Mutational analysis of a minibinder against an ArsR/SmtB family transcription factor

The binder covers a surface of the target, an ArsR/SmtB family metalloregulator, where helices lie beside β-strands and their adjoining loops. The helical side presents cysteines, glutamates and a tyrosine, while the strand side carries several lysines around a tryptophan. The binder is a helical protein of 91 residues.

Target sequence: MHNSTEQLLDHILQAGICSKADLEGSSKLLRTFEDPVKEDEIRNTEKKIKALSDATRLKIFLLILRGEKCVCEIEYLFKIPQSTVSRNLGILENSGLIRKRKKGKWVYYSINDSNFGDFMKRTCGVE

Starting binder sequence: GLTPEEQEKIDHFANNVANSSEDPEDKKEMSKAGQALKKAAEAGAPLTRENVLRYARKLGLDVTAEDADDIIDLFKRVFPDLMEALEARNQ

Folding the sequences together gives this model.
């Protein structure tokens, strides 16, 4: 089994295509993906990226980064129906990017993942 | 009174404030406070706890002091420039 892989690696190294250190570094990275804990972290990151893969939803997320918001604030600022706002907030919440909390009778949404928020602010060129 | 644009903002706020709540009873109570705030604004009254409660009583609506404070704070969040303009008219 490993004999074929070992022969290929020997040919690659002897051909000067890449260094042994480069191959070992790449192999080490791939082995980390076999760790169930690391695989879960990758999947959680994937969920967050997918949650932000819509322009309106990204703008809503960027707005919430400036401070907690309620549905009616977002509805007014974006001029979109409540059902659309609630759907987008649900997607962002399920991804772990934002969280909701109740203040009296009102529901507010705030940032849950500030590191991902800072990354997106820099990427989108907003403050 | 209110300009047509200001009236539209007040109407929108009052009609949609309940959307910021999930519980049906809370939605009902938020709507009452929103209507009281709308009535106060339409009357040219300062948007204060006292006036929201006064106009709630005129409408026959049971609005708590806490809900009056909260609806005013929420209105400031949504329409800070309008709130500032209305406050200026009452000075």
């Amino acid at each position: 089994m490993h004999n074929s892989t070992e022969q290929l690696l020997d040919h690659i190294l002897q051909a000067g295509i890449c260094s042994k250190a480069d191959l070992e570094g790449s192999s080490k990275l791939l082995r980390t993906f076999e760790d169930p804990v690391k695989e879960d972290e990758i999947r959680n990151t994937e969920k967050k990226i997918k949650a932000l893969s819509d322009a309106t939803r990204l703008k809503i997320f960027l707005l919430i980064l400036r401070g907690e918001k309620c549905v009616c604030e977002i509805e007014y600022l974006f001029k979109i129906p409540q059902s659309t706002v609630s759907r987008n907030l649900g997607i962002l919440e399920n991804s772990g990017l934002i969280r909701k909390r109740k203040k009296g009778k009102w529901v507010y949404y705030s940032i849950n993942d500030s590191n991902f928020g800072d990354f997106m602010k820099r990427t989108c060129g907003v403050e | 009174g209110l300009t047509p644009e200001e009236q539209e903002k007040i109407d929108h706020f009052a009609n949609n404030v309940a959307n910021s709540s999930e519980d049906p009873e809370d939605k009902k109570e938020m709507s009452k406070a929103g209507q009281a705030l709308k009535k106060a604004a339409e009357a040219g009254a300062p948007l204060t706890r006292e006036n929201v409660l006064r106009y709630a009583r005129k409408l026959g609506l049971d609005v708590t002091a806490e809900d009056a404070d909260d609806i005013i704070d929420l209105f400031k969040r949504v329409f800070p420039d309008l709130m500032e303009a209305l406050e200026a008219r009452n000075q």

All structures and binding outcomes described here are computed, and none has been measured. Each variant is made from, and compared with, the baseline, meaning the best design so far. Mutations are always in the binder, and because they come in groups, their individual effects can only be inferred.

The first variant combines D73E and R77N in helix 4. Binder D73 has no stable contact, whereas R77 forms salt bridges with target E68 and E73 but lies near target K103. Predicted binding is improved, and both mutations are kept. N77 hydrogen-bonds to target Y108, binder E73 remains unengaged, and helix 1 gains contacts. Relief of repulsion from K103 may help offset the lost salt bridges.

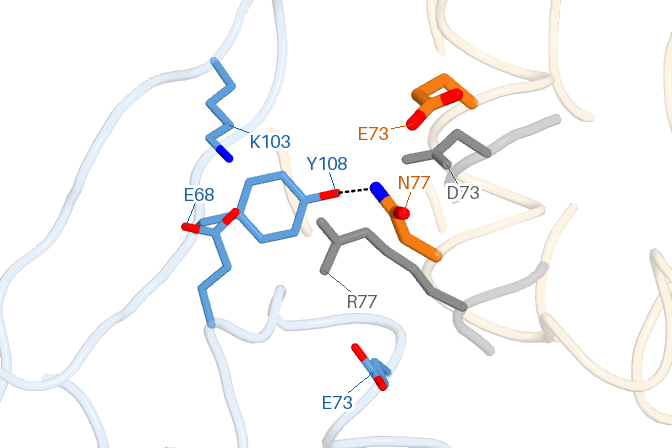
R77N and D73E with target E68, E73, K103 and Y108, with old side chains in gray, new ones in orange and target residues in blue. The close-ups each come from a single predicted structure, whose polar contacts are dashed; the discussion ignores those that don't recur across predictions.

The next variant carries K9Q, H12F and N77H. In helix 1, K9 lies against target Y76, and H12 contacts target E75, Y76 and the C72 backbone; N77 bonds to target Y108. The combination is predicted to be beneficial and becomes the baseline. Q9 adds a hydrogen bond to Y76, F12 packs across C72, E75 and Y76, and H77 rests on Y108 while hydrogen-bonding to target E73 and the E68 backbone. Binder V17, S20 and M30 also settle against target W106, suggesting a closer fit across the site.

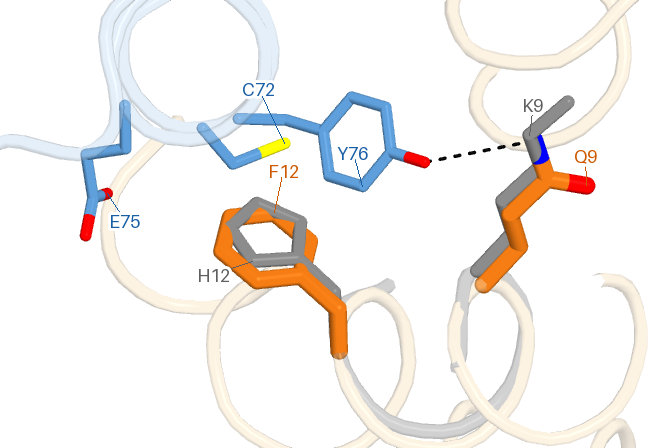
H12F and K9Q with target C72, E75 and Y76.

E29L, E66K and H77Y alter a glutamate that grazes target K105, another that forms a salt bridge with it, and the histidine bonded to target E68 and E73. Predicted binding is reduced. L29 remains marginal, K66 puts a positive charge beside K105, and Y77 keeps the E68 backbone bond but loses E73. Charge repulsion and the missing hydrogen bond are both plausible causes.

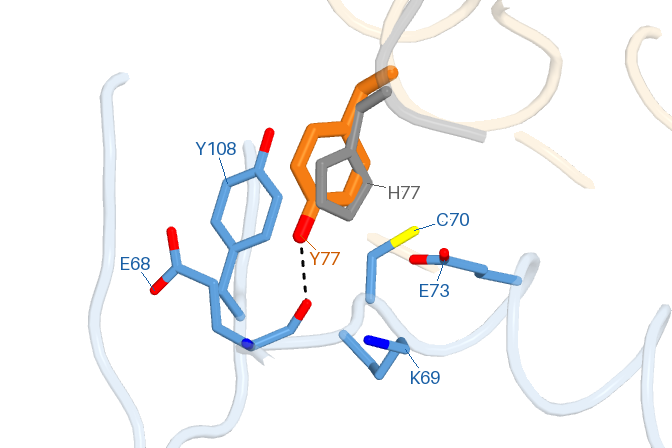
H77Y with target E68, E73 and Y108.

F12L, E66H and F79I replace the ring spanning target C72, E75 and Y76, an acidic partner of target K105, and a loop residue lying on Y76. This set is predicted to be strongly deleterious. I79 still meets Y76, but L12 reaches only that tyrosine, and binder positions 66 and 70 both lose their salt bridges to K105. Leucine probably covers the target helix less well than a broad aromatic ring.

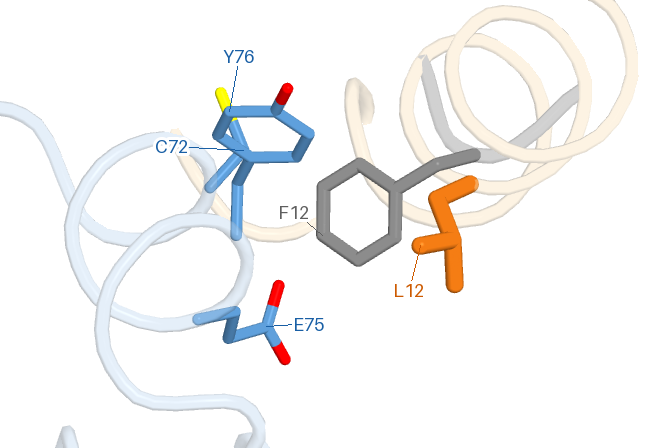
F12L with target C72, E75 and Y76.

Another variant joins F12L to D26S and L74R. F12 covers the target helix, D26 in helix 2 touches target K105, and L74 in helix 4 sits against target C70, W106 and Y108. Predicted binding is greatly reduced. L12 again retains only Y76, S26 still touches K105, and R74 leaves C70 while adding a hydrogen bond to Y108. Salt bridges to K105 disappear, so a long cation near this lysine may compound the loss of the ring.

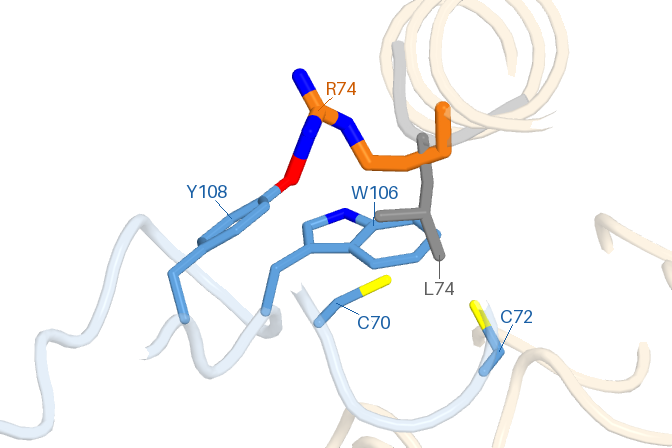
L74R with target C70, C72, W106 and Y108.

Q9K, V17I and H77N change the residues that contact, respectively, target Y76, target W106, and target E68, E73 and Y108. Together they are predicted to be deleterious. K9 lacks the hydrogen bond to Y76, I17 shifts to target C72, and N77 only brushes E73. Binder S20 and M30 also leave W106. Since two mutations restore earlier residues, the result is consistent with Q9 and H77 being useful, although V17I could also be responsible.

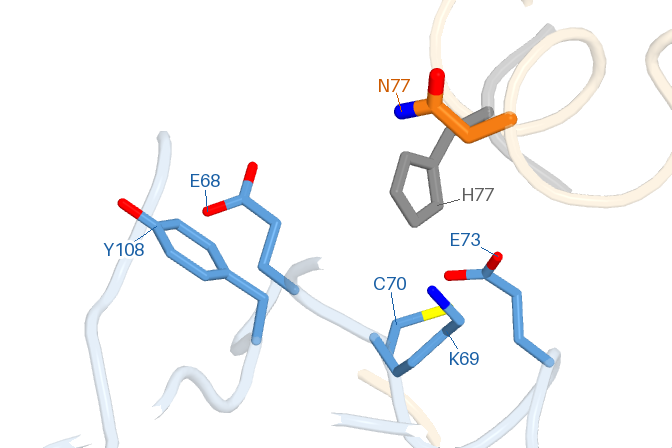
H77N with target E68, E73 and Y108.

In the variant with Q9S, E29R and L74W, the original glutamine bonds to target Y76, the glutamate skims target K105, and the leucine meets target C70, W106 and Y108. Here predicted binding is reduced. S9 scarcely reaches Y76, and R29 brings like charge toward K105. W74 lies on K105 and W106 as binder V17, S20 and M30 lose W106, which suggests that the large indole displaces existing packing.

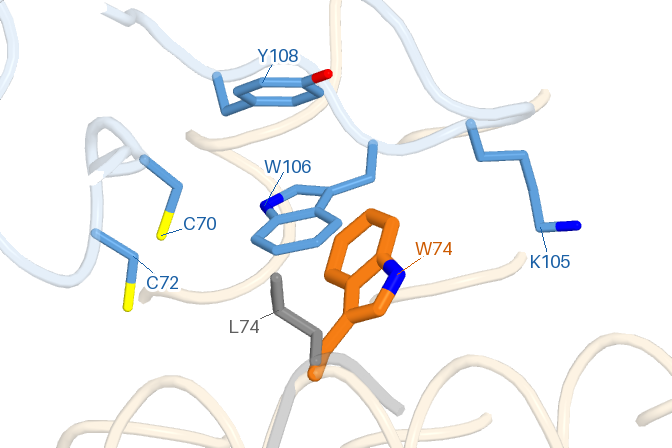
L74W with target C70, K105, W106 and Y108.

Q9L and F12M are confined to helix 1, where Q9 bonds to target Y76 and F12 spans target C72, E75 and Y76. The pair is predicted to be highly deleterious. Both new side chains merely rest on Y76, and distant salt bridges to target K105 are lost. Hydrophobicity alone seems a poor substitute for the amide and the flat ring.

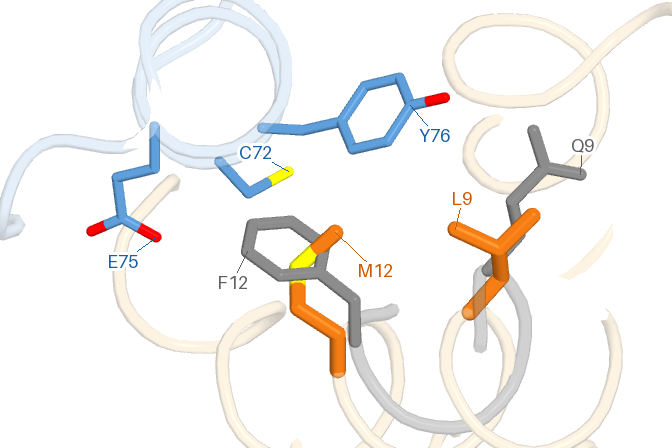
F12M and Q9L with target C72, E75 and Y76.

D26L, L74F and H77K come next. D26 touches target K105, L74 contacts target C70, W106 and Y108, and H77 bonds to target E68 and E73. Predicted binding is sharply reduced. L26 keeps its contact, F74 adds target C72, and K77 forms a salt bridge with E73, though close to target K69. Binder S20 and D70 meanwhile lose contact with W106. Repulsion and crowding may outweigh the local gains.

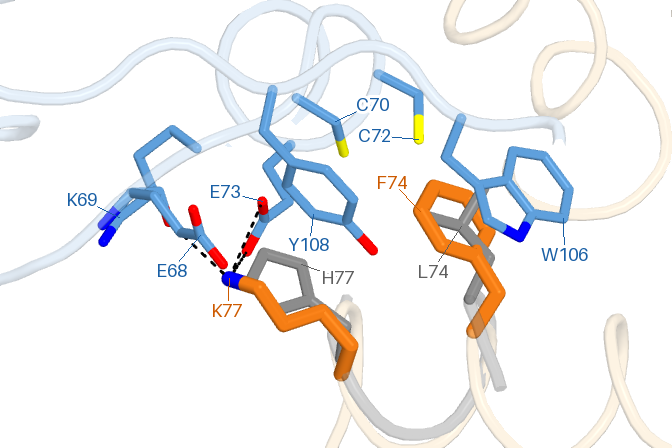
H77K and L74F with target E68, K69, C70, C72, E73, W106 and Y108.

A further variant contains S20Q, E66I and F79V. S20 nestles against target C70 and W106 and hydrogen-bonds to the backbone of target V71, C72 and V107; E66 pairs with target K105, and F79 touches target Y76. The mutations are predicted to be strongly deleterious. No reliable bound arrangement emerges, so new contacts cannot be assigned. Glutamine may simply be too large for the space that serine occupies.

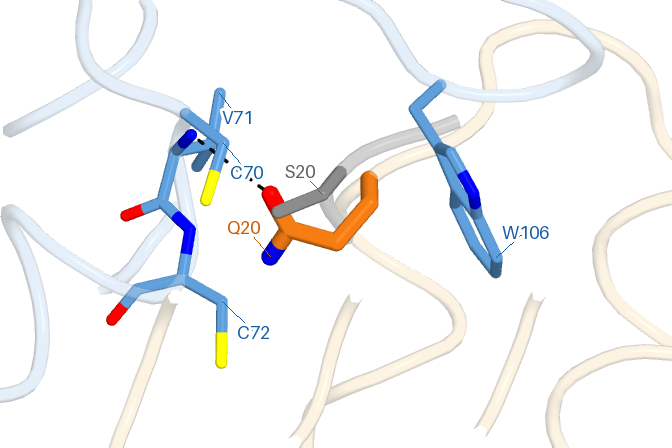
S20Q with target C70, V71, C72 and W106.

E29F, L74R and F79Y modify a glancing contact with target K105, the packing against target C70, W106 and Y108, and the loop contact with target Y76. Predicted binding is much reduced. F29 lies against K105, Y79 retains Y76, and R74 again trades C70 for a hydrogen bond to Y108. Binder F12 loses target C72, and binder E66 and D70 lose their salt bridges to K105. Both variants with R74 break these bridges, which casts suspicion on the arginine.

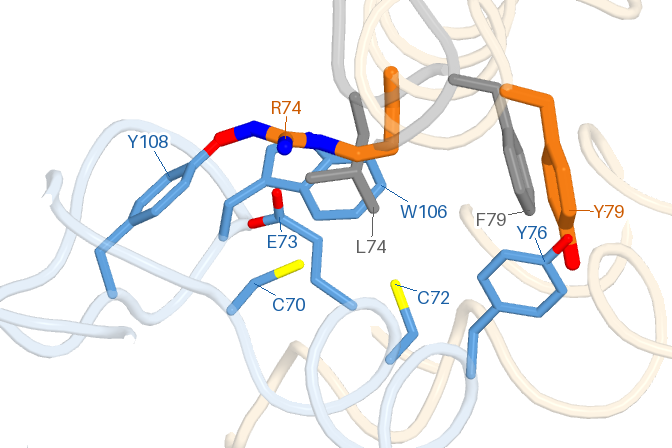
L74R and F79Y with target C70, C72, Y76, W106 and Y108.

N19I and E73Q replace an asparagine that bonds to target E75 and touches target Q82, and a binder glutamate that in this baseline pairs with target K103. This combination is predicted to be very deleterious. I19 contacts target V71, C72 and Q82 but abandons E75, while Q73 has no lasting partner. Salt bridges to target K105 also break. The added nonpolar packing apparently cannot repay the lost polar interactions.

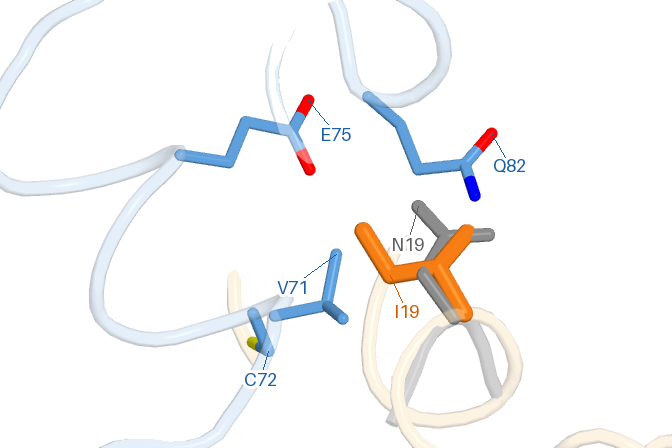
N19I with target V71, C72, E75 and Q82.

N16H, S21A and L74G act on an asparagine at the fringe of target C72 and E75, a loop serine against target W106, and the leucine on target C70, W106 and Y108. Predicted binding is improved, and all three enter the baseline. H16 hydrogen-bonds to E75, while A21 and G74 make only faint contacts. Binder F13 now reaches W106, perhaps using room freed by the leucine. Binder E66 and D70 lose their bridges to target K105 here too, so that loss alone is unlikely to explain the earlier reductions.

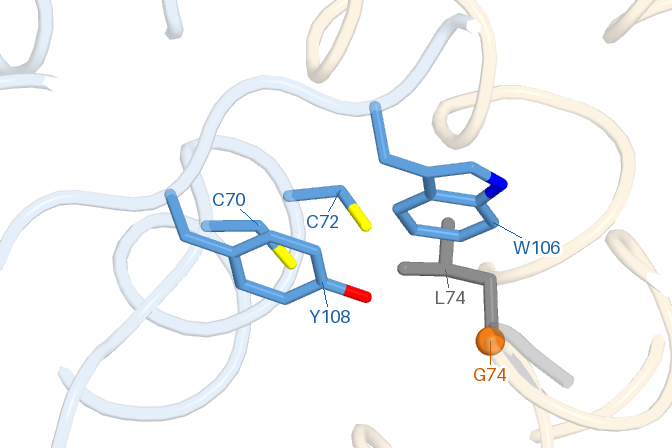
L74G with target C70, C72, W106 and Y108.

On this baseline, Q9R, A21S and E73Q change the hydrogen-bond partner of target Y76, an alanine skirting target K105 and V107, and the salt-bridge partner of target K103. Predicted binding is essentially unchanged, and the baseline stays. R9 lies on Y76 without the bond, S21 remains peripheral, and Q73 loses the bridge. Unless the effects cancel, both polar contacts are dispensable, which points toward F12M and N19I as the costlier mutations in their respective pairs.

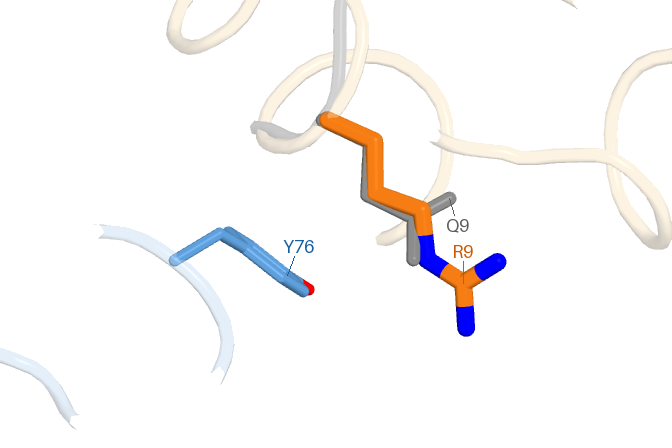
Q9R with target Y76.

F12L, D67A and D70R remove the ring over target C72, E75 and Y76, an aspartate now paired with target K105, and another that grazes target W106. Predicted binding is severely reduced. The complex cannot be modelled with confidence, leaving no contacts to explain the result. Loss of the ring and a more positive surface near the target lysines may both contribute.

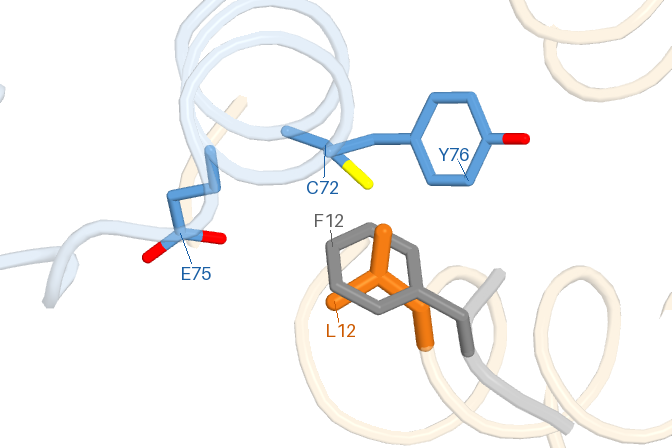
F12L with target C72, E75 and Y76.

S20M, D67E and H77Y replace the serine bonded to the target backbone, the aspartate paired with target K105, and the histidine bonded to target E68 and E73. The variant is predicted to be strongly deleterious. M20 keeps the main-chain bond to target V107 but, lacking a hydroxyl, loses those to target V71 and C72. E67 has no stable contact, Y77 no longer hydrogen-bonds to target E73, and binder F13 leaves target W106. The missing polar contacts are a likely cause.

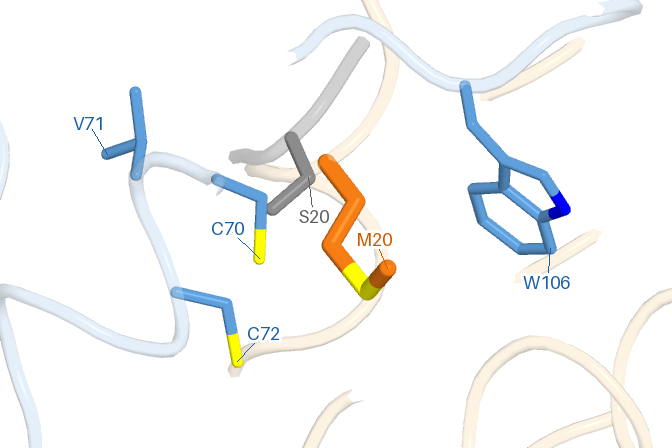
S20M with target C70, V71, C72 and W106.

The best design overall carries K9Q, H12F, N16H, S21A, D73E, L74G and R77H. Its interface is modelled with confidence, and its predicted binding is greatly improved over the start.

Final binder sequence: GLTPEEQEQIDFFANHVANSAEDPEDKKEMSKAGQALKKAAEAGAPLTRENVLRYARKLGLDVTAEDADDIIEGFKHVFPDLMEALEARNQ

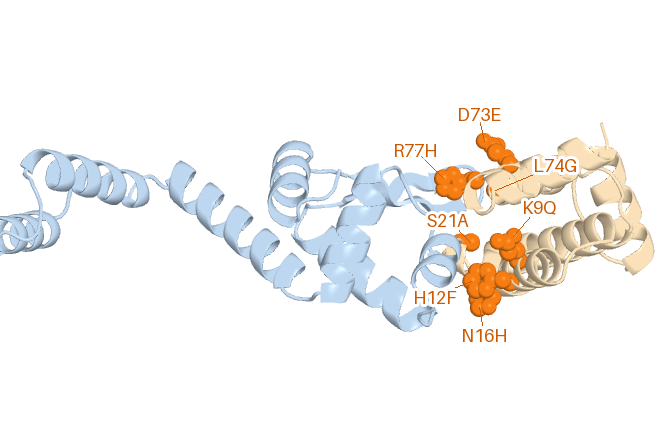
The final complex, with the target in pale blue, the binder in pale orange and side chains that differ from the start as orange spheres.

The predictions favor an interface carried mainly by binder helix 1. They prefer phenylalanine at position 12 to span target C72, E75 and Y76, hydrogen-bond donors at 16 and 19 for target E75, and a small serine at 20 to engage the target backbone. Binder F13, V17, S20 and M30 share the packing around target W106. In helix 4, the preferred design has histidine at 77, bonded to target E68 and E73, and glycine at 74. Acidic binder residues at 22, 26, 67 and 73 complement target K100, K102, K105 and K103, although position 73, like 9 and 21, appears to tolerate change.

With the caveat that no mutation is tested alone, the predictions disfavor aliphatic residues at binder positions 12 and 19, larger side chains at 20, aromatic residues or arginine at 74, and added positive charge near target K105.